A binder for this site must cover exposed nonpolar side chains while also satisfying the polar and charged groups scattered among them. The target is a C2 domain-containing protein from Marchantiales, possibly just one domain of it, and the binder is a nanobody of 115 residues. All structures and binding changes here come from a computational model that assesses predicted interfaces; none is measured.

Target sequence: MVAETFDHLREMKPKMRAGELIIRLKRARHIKGHEFMCFGKANVFALLTIGGEKRKSKVITNGGTNPVFEEQLSFKIAEHVQFSLYSVMYLHLYDHDLRKDKLRGTVKIEVADLLQANQNDVPIQMFQVMHKDKPRGTVELGLTFIPSNRKAGALIKSP

Starting nanobody: QVQLQESGGGLVQPGGSLRLSCAASGSISSIDAMGWYRQPPGKQREWVATILSDGITGYADSVKGRFAISRDNAKNTVYLQMNDLKPEDTAVYYCNANRRLRFSWGQGTQVTVSS

The predicted pose of the binder on its target:
């Protein structure tokens, strides 16, 4: 009775692992931009968010509708982060404007299973960009999660 | 859990065509995307094509215009039509299913393009 019950309780809820989430942002395609496309190409950047944290890509000058980033971004994930805040990563594509950046679309990426596993590598693949519930192009990116618990001297927590 | 079975590989002359098939079974109701990757001899696995659950497709630049990905939902099967094949298309081709970034892979099927 008692030992089997304790084993069951121990298995109730998977935990988010401390570690580093790495995003290999390759490019976007067919991103609808400024309605006057004959005036030139928009300057484009990506804003990645998870758990209230933000990472901004380089601005791609004249990236237009098919910006090429070829950039790596990363988040450090603390132990015991709140599941609902770290279950989804968002990638927002913006036109960079001198007055105000203009959102062109968003990718929603469910990362909970990646953050809970030992180590998963998501090769470069295509994700759909949405804006106001309509498809607005695609993004190609890969993801890697590297847990912090590799050796005796390595801390699970951030240094 | 998703199981994937590839077929359709083989030996073909340059300029020829092949059609690869990937039948999916198991827990297939929540798949976000299916696609094809390939591993050329001595090289890393590379993305070839993807079809999203809503039918949107995308291709690596090296195959765009020559390859076409499609899906038959009734058969739970994804196809890769490969036209105008070139020696550099020689590789083991892997079917892939992505469910919330959990990847299932097929066993691979060899495509050889030889003069």
């Amino acid at each position: 009775m008692v030992a089997e019950t304790f084993d069951h309780l121990r298995e109730m809820k998977p935990k988010m692992r401390a570690g580093e989430l790495i995003i290999r942002l390759k490019r976007a395609r067919h991103i609808k931009g400024h309605e006057f496309m004959c005036f030139g190409k928009a300057n484009v950047f990506a804003l990645l968010t998870i758990g209230g944290e933000k990472r901004k890509s380089k601005v791609i000058t004249n990236g237009g509708t098919n910006p090429v980033f070829e950039e790596q971004l990363s988040f450090k994930i603390a132990e015991h982060v709140q599941f609902s805040l770290y279950s989804v990563m968002y990638l927002h594509l913006y036109d960079h404007d001198l007055r105000k950046d203009k959102l062109r679309g968003t990718v929603k990426i469910e990362v909970a299973d990646l953050l809970q596993a030992n180590q998963n590598d998501v090769p470069i693949q295509m994700f759909q960009v949405m804006h106001k519930d309509k498809p607005r192009g695609t993004v190609e990116l890969g993801l890697t999660f590297i847990p912090s618990n590799r050796k005796a001297g390595a801390l699970i927590k951030s240094p | 859990q998703v199981q994937l079975q590839e077929s359709g590989g083989g030996l073909v002359q340059p300029g020829g065509s092949l059609r690869l098939s990937c039948a999916a079974s198991g827990s297939i109701s929540s798949i976000d995307a299916m696609g094809w990757y390939r591993q050329p001899p001595g090289k890393q696995r590379e993305w070839v094509a993807t079809i999203l659950s809503d039918g949107i497709t995308g291709y690596a630049d090296s195959v765009k215009g020559r390859f076409a990905i499609s899906r038959d939902n009734a058969k739970n099967t994804v196809y890769l039509q490969m036209n105008d094949l070139k020696p550099e298309d020689t590789a083991v081709y892997y079917c892939n299913a992505n469910r919330r970034l959990r990847f299932s892979w097929g066993q691979g099927t060899q495509v050889t393009v030889s003069s």

Numbering runs sequentially along each chain rather than following an antibody scheme. At the start, the binder's CDR3 sets L101 among target I109, V111, V122 and F127, and F103 against target V122 and P123. Its CDR2 covers target M126 and Q128, while framework residues Y37 and W105 meet target P123. Salt bridges join binder R100 to target E110, and binder D61 to target R27 and R29. Each variant is built from, and compared with, the best design so far, called the incumbent. All substitutions are in the binder.

The first variant carries G58Q, and it is predicted to bind far more weakly than the starting design. G58, in CDR2, only grazes target M126. With glutamine there, the model cannot place the binder reliably, so no contacts are available to explain the loss. The starting design remains the incumbent.

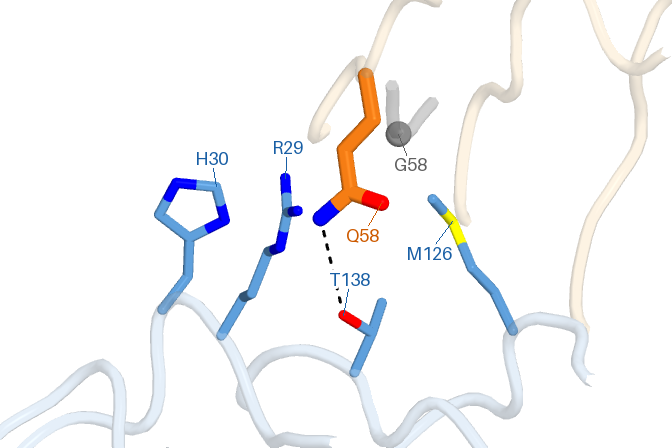
G58Q is shown near target R29, H30, M126 and T138, with the old residue in gray, the new side chain in orange and target residues in blue. Throughout, dashed lines are the polar contacts of just the one model drawn; the text follows the consensus of the predictions, so the two can differ.

Against the target, the variant with I31F and I56T is predicted to perform far better than the incumbent. Position 31, in CDR1, has no lasting target contact before or after. In CDR2, I56 rests against target Q128 and P135, whereas T56 lightly brushes M126, Q128 and T138; binder L101 also loses target V111. A smaller, more polar residue may suit the surroundings of Q128, but the contacts do not explain so large a gain, and neither substitution is tested alone. Both are carried forward.

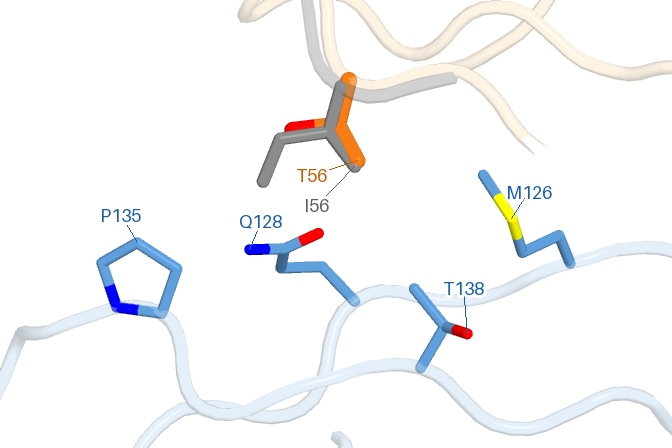
I56T is shown with target M126, Q128, P135 and T138.

Adding R100L and L101E is expected to make binding much weaker. In the incumbent, R100 pairs with target E110 and L101 lies against target V122 and F127; the variant has no dependable placement. Removing a positive charge beside a glutamate and bringing a carboxylate to a nonpolar patch could each be costly. Neither is kept.

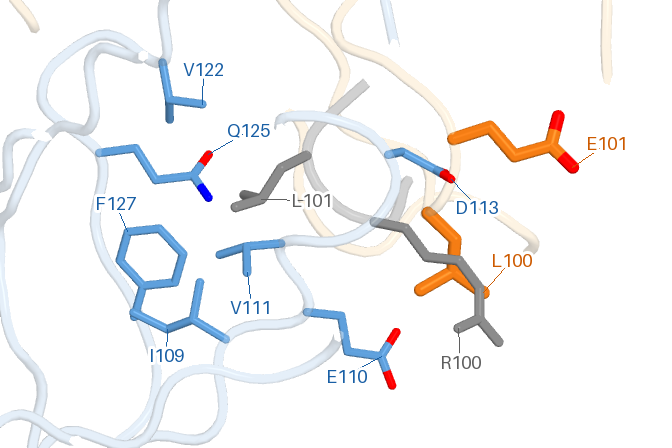
R100L and L101E are laid onto the earlier design's pose, near target E110, V122 and F127.

If F103L is introduced, the computed verdict is an improvement. Leucine preserves this CDR3 position's backbone hydrogen bond to target Q119 and its contacts with V122 and P123, and now also nestles against Q119. Elsewhere, binder Y37 gains a hydrogen bond to target Q125, binder W47 reaches target M126, and binder L101 regains target V111, although binder R102 stops pressing against target D113. The smaller hydrophobic side chain may let its neighbours settle closer. This variant becomes the incumbent.

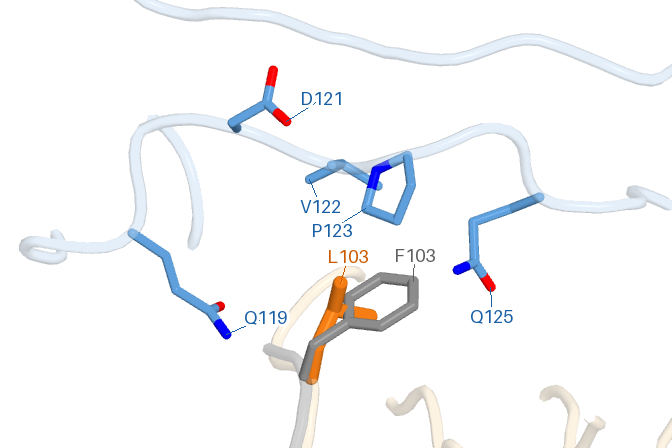
F103L is shown with target Q119, V122, P123 and Q125.

Built from this incumbent, the variant with L52S and T56L is modelled as much the weaker binder. In CDR2, L52 lies across target M126 and Q128, which serine only skims. T56, which in the incumbent hydrogen-bonds to Q128, gives way to a leucine against target H30 and G137. The binder shifts: its D32 and A33 gain contacts along target M126 to Q128, but its Y37 loses target P123 and its W47 loses target M126 and E140. The new contacts apparently do not repay the old, and the variant is set aside.

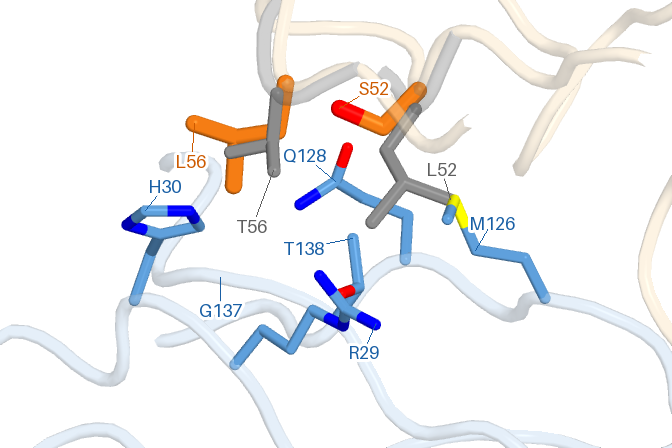
L52S and T56L are shown with the old binder laid onto the new pose, near target H30, M126, Q128 and G137.

With L52H and N98M, the nanobody is predicted to bind far more weakly than the incumbent. H52 still touches target M126 and hydrogen-bonds to its backbone, but loses Q128. In CDR3, M98 lies against target Q125 and F127 without the hydrogen bond that N98 makes to Q125. Binder T50 picks up a bond to that glutamine, and binder R102 leans on target D113. The cost may come from burying a polar ring or losing the asparagine's bond. The incumbent stays.

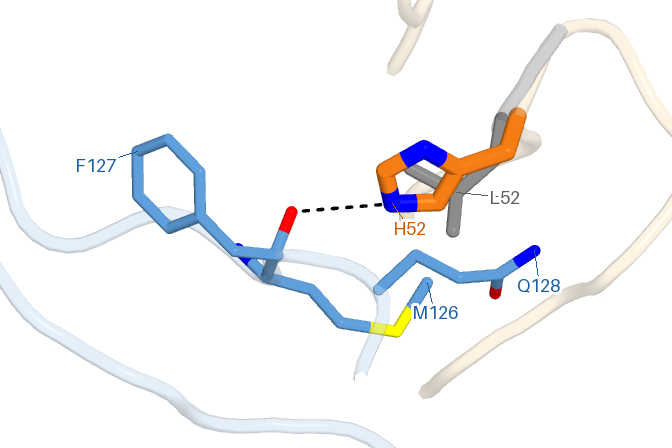
L52H is shown with target M126, F127 and Q128.

The variant with L52N and R102V performs worse than the incumbent in the prediction. Asparagine is close to leucine in size but polar, and makes only faint contact with target M126 and Q128. In CDR3, V102 touches target D113 but cannot form the salt bridge that R102 has with it. Binder R100 trades its close fit against target E110 for one against D113, while binder W47 and L101 lose target M126 and V111 respectively. Poorer nonpolar coverage and the missing charge pair may both contribute, and neither substitution is kept.

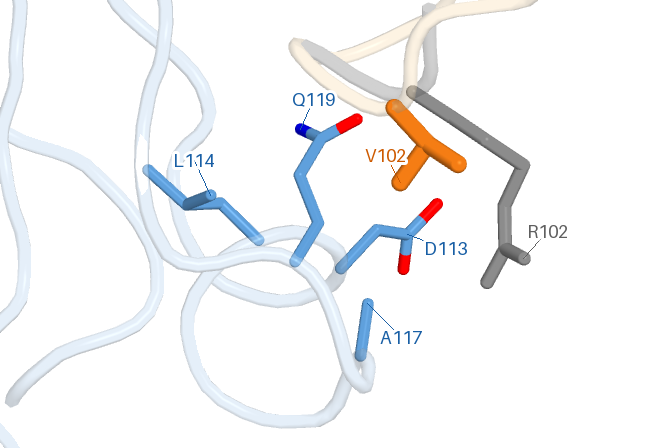
R102V is shown with target D113, L114, A117 and Q119.

Adding N98L and L103M should, by the model, weaken binding. L98 stays against target Q125 but has no amide with which to hydrogen-bond. M103 retains the backbone bond to target Q119 and contact with V122 and P123, but loses leucine's snug fit against Q119. A new bond from binder T50 to target Q125 and closer contact between binder R102 and target D113 seem insufficient compensation. The incumbent is unchanged.

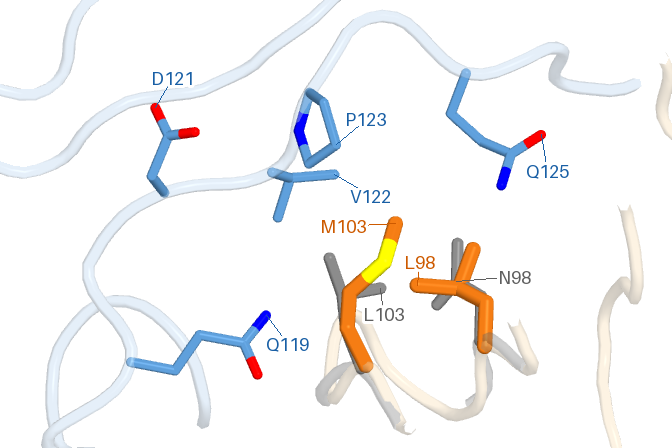
N98L and L103M are shown with target Q119, V122, P123 and Q125.

If L52V and G58A are introduced, the predicted verdict is severe impairment. In the incumbent, L52 covers target M126 and Q128, and G58 just reaches M126; for the variant, the model finds no trustworthy arrangement. Valine is shorter than leucine and alanine restricts the backbone more than glycine, but the cause remains open. Both are dropped.

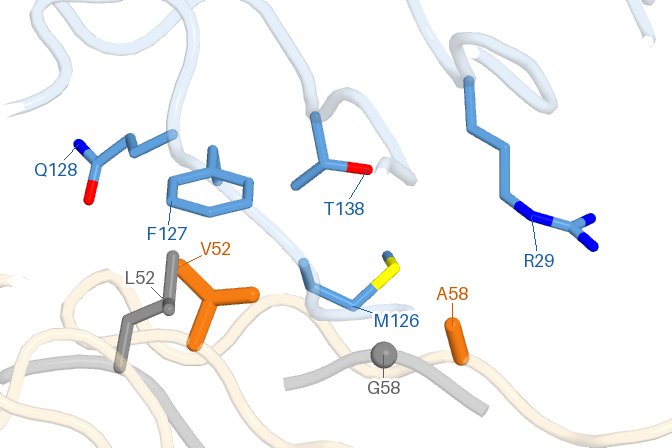
L52V and G58A are shown with target R29, M126, Q128 and T138.

The G58E variant is computed to be about as strong a binder as the incumbent. Where glycine hardly meets the target, glutamate lies against target R29 and T138 and hydrogen-bonds to H30 and T138. Meanwhile, binder D61 loses its salt bridge to target R29 and binder Y37 loses target P123, so gains and losses may cancel. Since similarly sized glutamine fared badly, albeit in the starting design, bulk alone seems not to govern this position; a negative charge may suit the nearby arginine. G58 is retained.

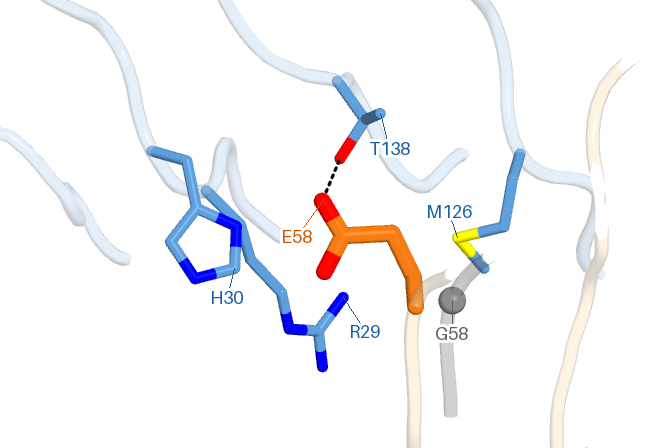
G58E is shown with target R29, H30, M126 and T138.

Carrying L52Q and D54T, the next variant is predicted to bind more weakly than the incumbent. Q52 spans target M126, F127 and Q128 and bonds to the M126 backbone, while T54, in CDR2, keeps the hydrogen bond that D54 makes to Q128. Binder R102 also settles against target D113. These contacts do not explain the decline, which might reflect the cost of stripping water from the glutamine amide. The incumbent stands.

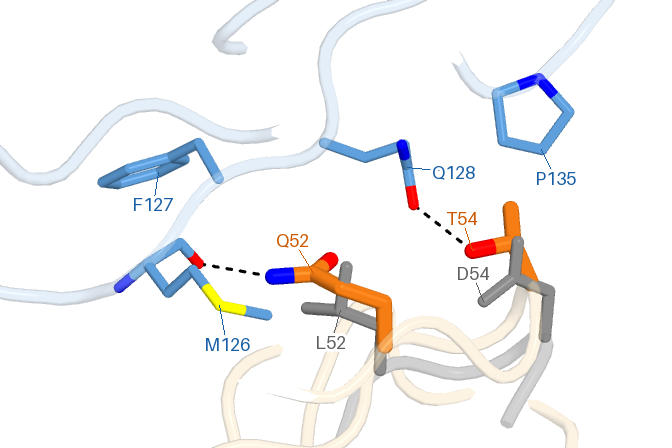
L52Q and D54T are shown with target M126, F127, Q128 and P135.

Against the target, the variant with L52F and R100E is expected to perform far worse than the incumbent. It cannot be positioned with confidence, so its contacts are unknown. Reversing the charge of R100 could turn attraction to target E110 into repulsion, and a phenyl ring may not fit where L52 meets target M126 and Q128. Neither is carried forward.

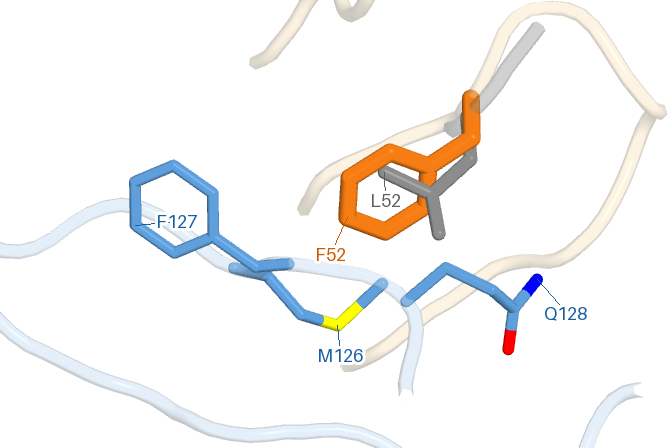
L52F is laid onto the earlier design's pose, near target M126, F127 and Q128.

Adding L103D is predicted to make binding much weaker. Aspartate loses the backbone bond to target Q119 and only brushes the Q119, V122 and P123 surface that leucine covers. Binder Y37 and N98 lose their hydrogen bonds to target Q125, and binder R100 fits less closely against target E110. A carboxylate is probably ill suited to this largely nonpolar patch, especially with target D121 nearby. L103 stays.

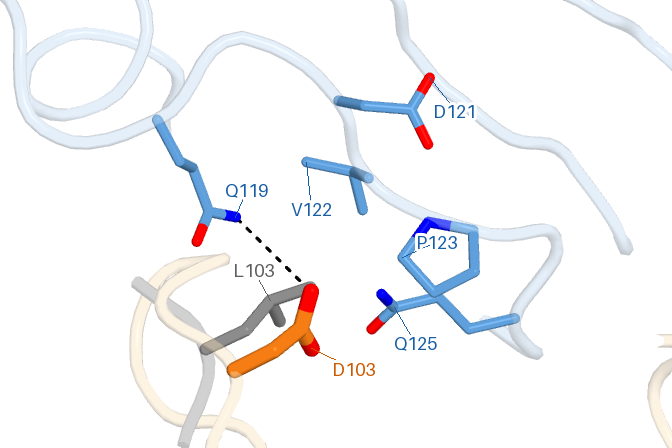
L103D is shown with target Q119, D121, V122, P123 and Q125.

If M34V is introduced, the computed verdict is essentially no change. Neither methionine nor valine at this CDR1 position makes a persistent target contact, which is consistent with a neutral exchange of nonpolar residues. The incumbent keeps M34.

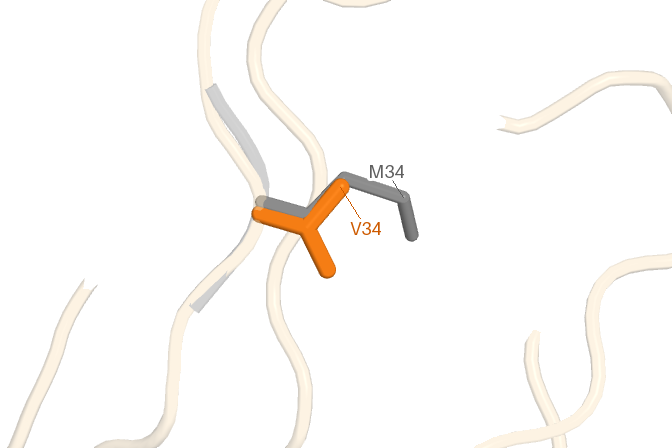
M34V is shown, with no target residue close enough to be drawn.

The variant built with N98S and L101V is modelled as a far weaker binder than the incumbent. Serine scarcely reaches target Q125, and the hydrogen bonds to it from binder positions 98 and 37 disappear. L101 sits among target I109, V111, V122, F127 and L143, of which valine keeps only V122, though it adds a backbone bond to target Q119. Both replacements may simply be too short, and both are discarded.

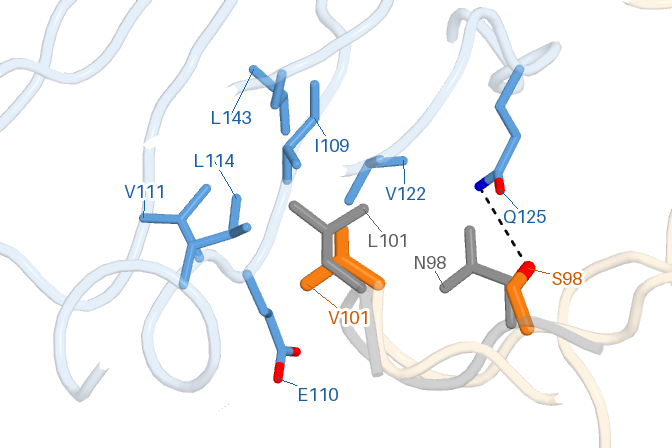
N98S and L101V are shown with target I109, V111, V122, Q125 and L143.

With L52V and R102S, the nanobody is predicted to bind far more weakly than the incumbent. Valine makes only glancing contact with target M126 and Q128, which leucine covers. Serine gives up the salt bridge to target D113 and merely grazes Q119, while binder R100 loses its close fit against target E110. Lost reach and lost charge are both plausible causes. The incumbent stays.

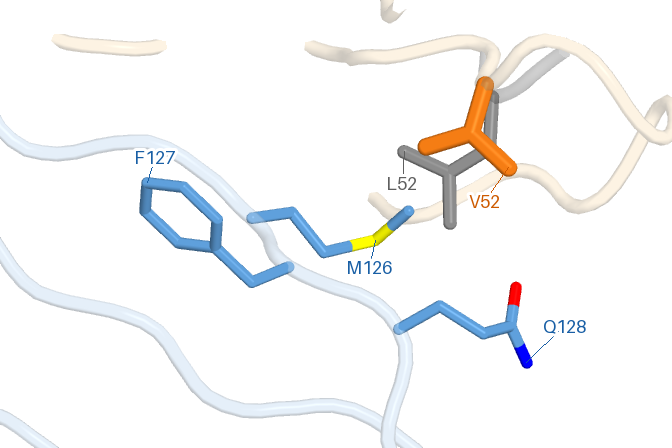
L52V is shown with target M126, F127 and Q128.

The best design overall carries I31F, I56T and F103L, and is predicted to bind far better than the start, with a confidently modelled interface.

Final nanobody: QVQLQESGGGLVQPGGSLRLSCAASGSISSFDAMGWYRQPPGKQREWVATILSDGTTGYADSVKGRFAISRDNAKNTVYLQMNDLKPEDTAVYYCNANRRLRLSWGQGTQVTVSS

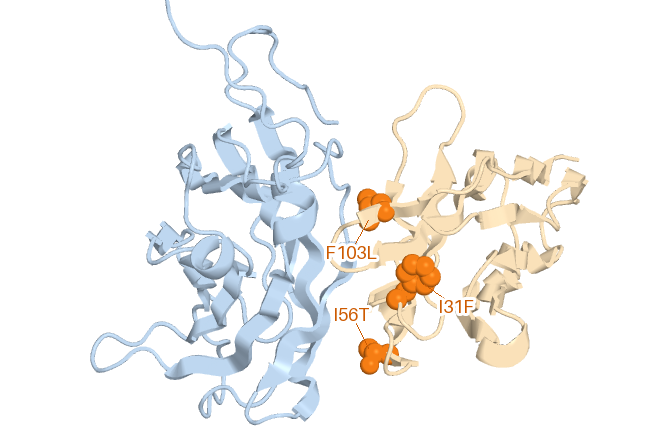
The whole final complex is shown with the target in pale blue, the binder in pale orange and the side chains that differ from the start as orange spheres.

For this target, the predictions favor leucines over the nonpolar patches: binder L101 in the cluster around target V122 and F127, L103 beside target V122 and P123, and L52 across target M126 and Q128. The evidence is cleanest at position 103, where single substitutions put leucine above phenylalanine and far above aspartate. Every replacement of L52 or L101 fares worse, but always alongside another substitution. Framework Y37, W47 and W105 complete the modelled nonpolar surface, though they are untested.

Around this core, the predictions favor matched polar partners: binder N96, N98 and Y37 hydrogen-bonding to target Q125, binder D54 and T56 bonding to target Q128, binder R100 and R102 facing target E110 and D113, and binder D61 facing target R27 and R29. F31 and T56 are supported only as a pair, while valine at 34 and glutamate at 58 are tolerated without benefit. The predictions argue against glutamine at 58, acidic residues on the nonpolar patches, shortening the contact leucines, and giving up the CDR3 arginines or the amide of N98.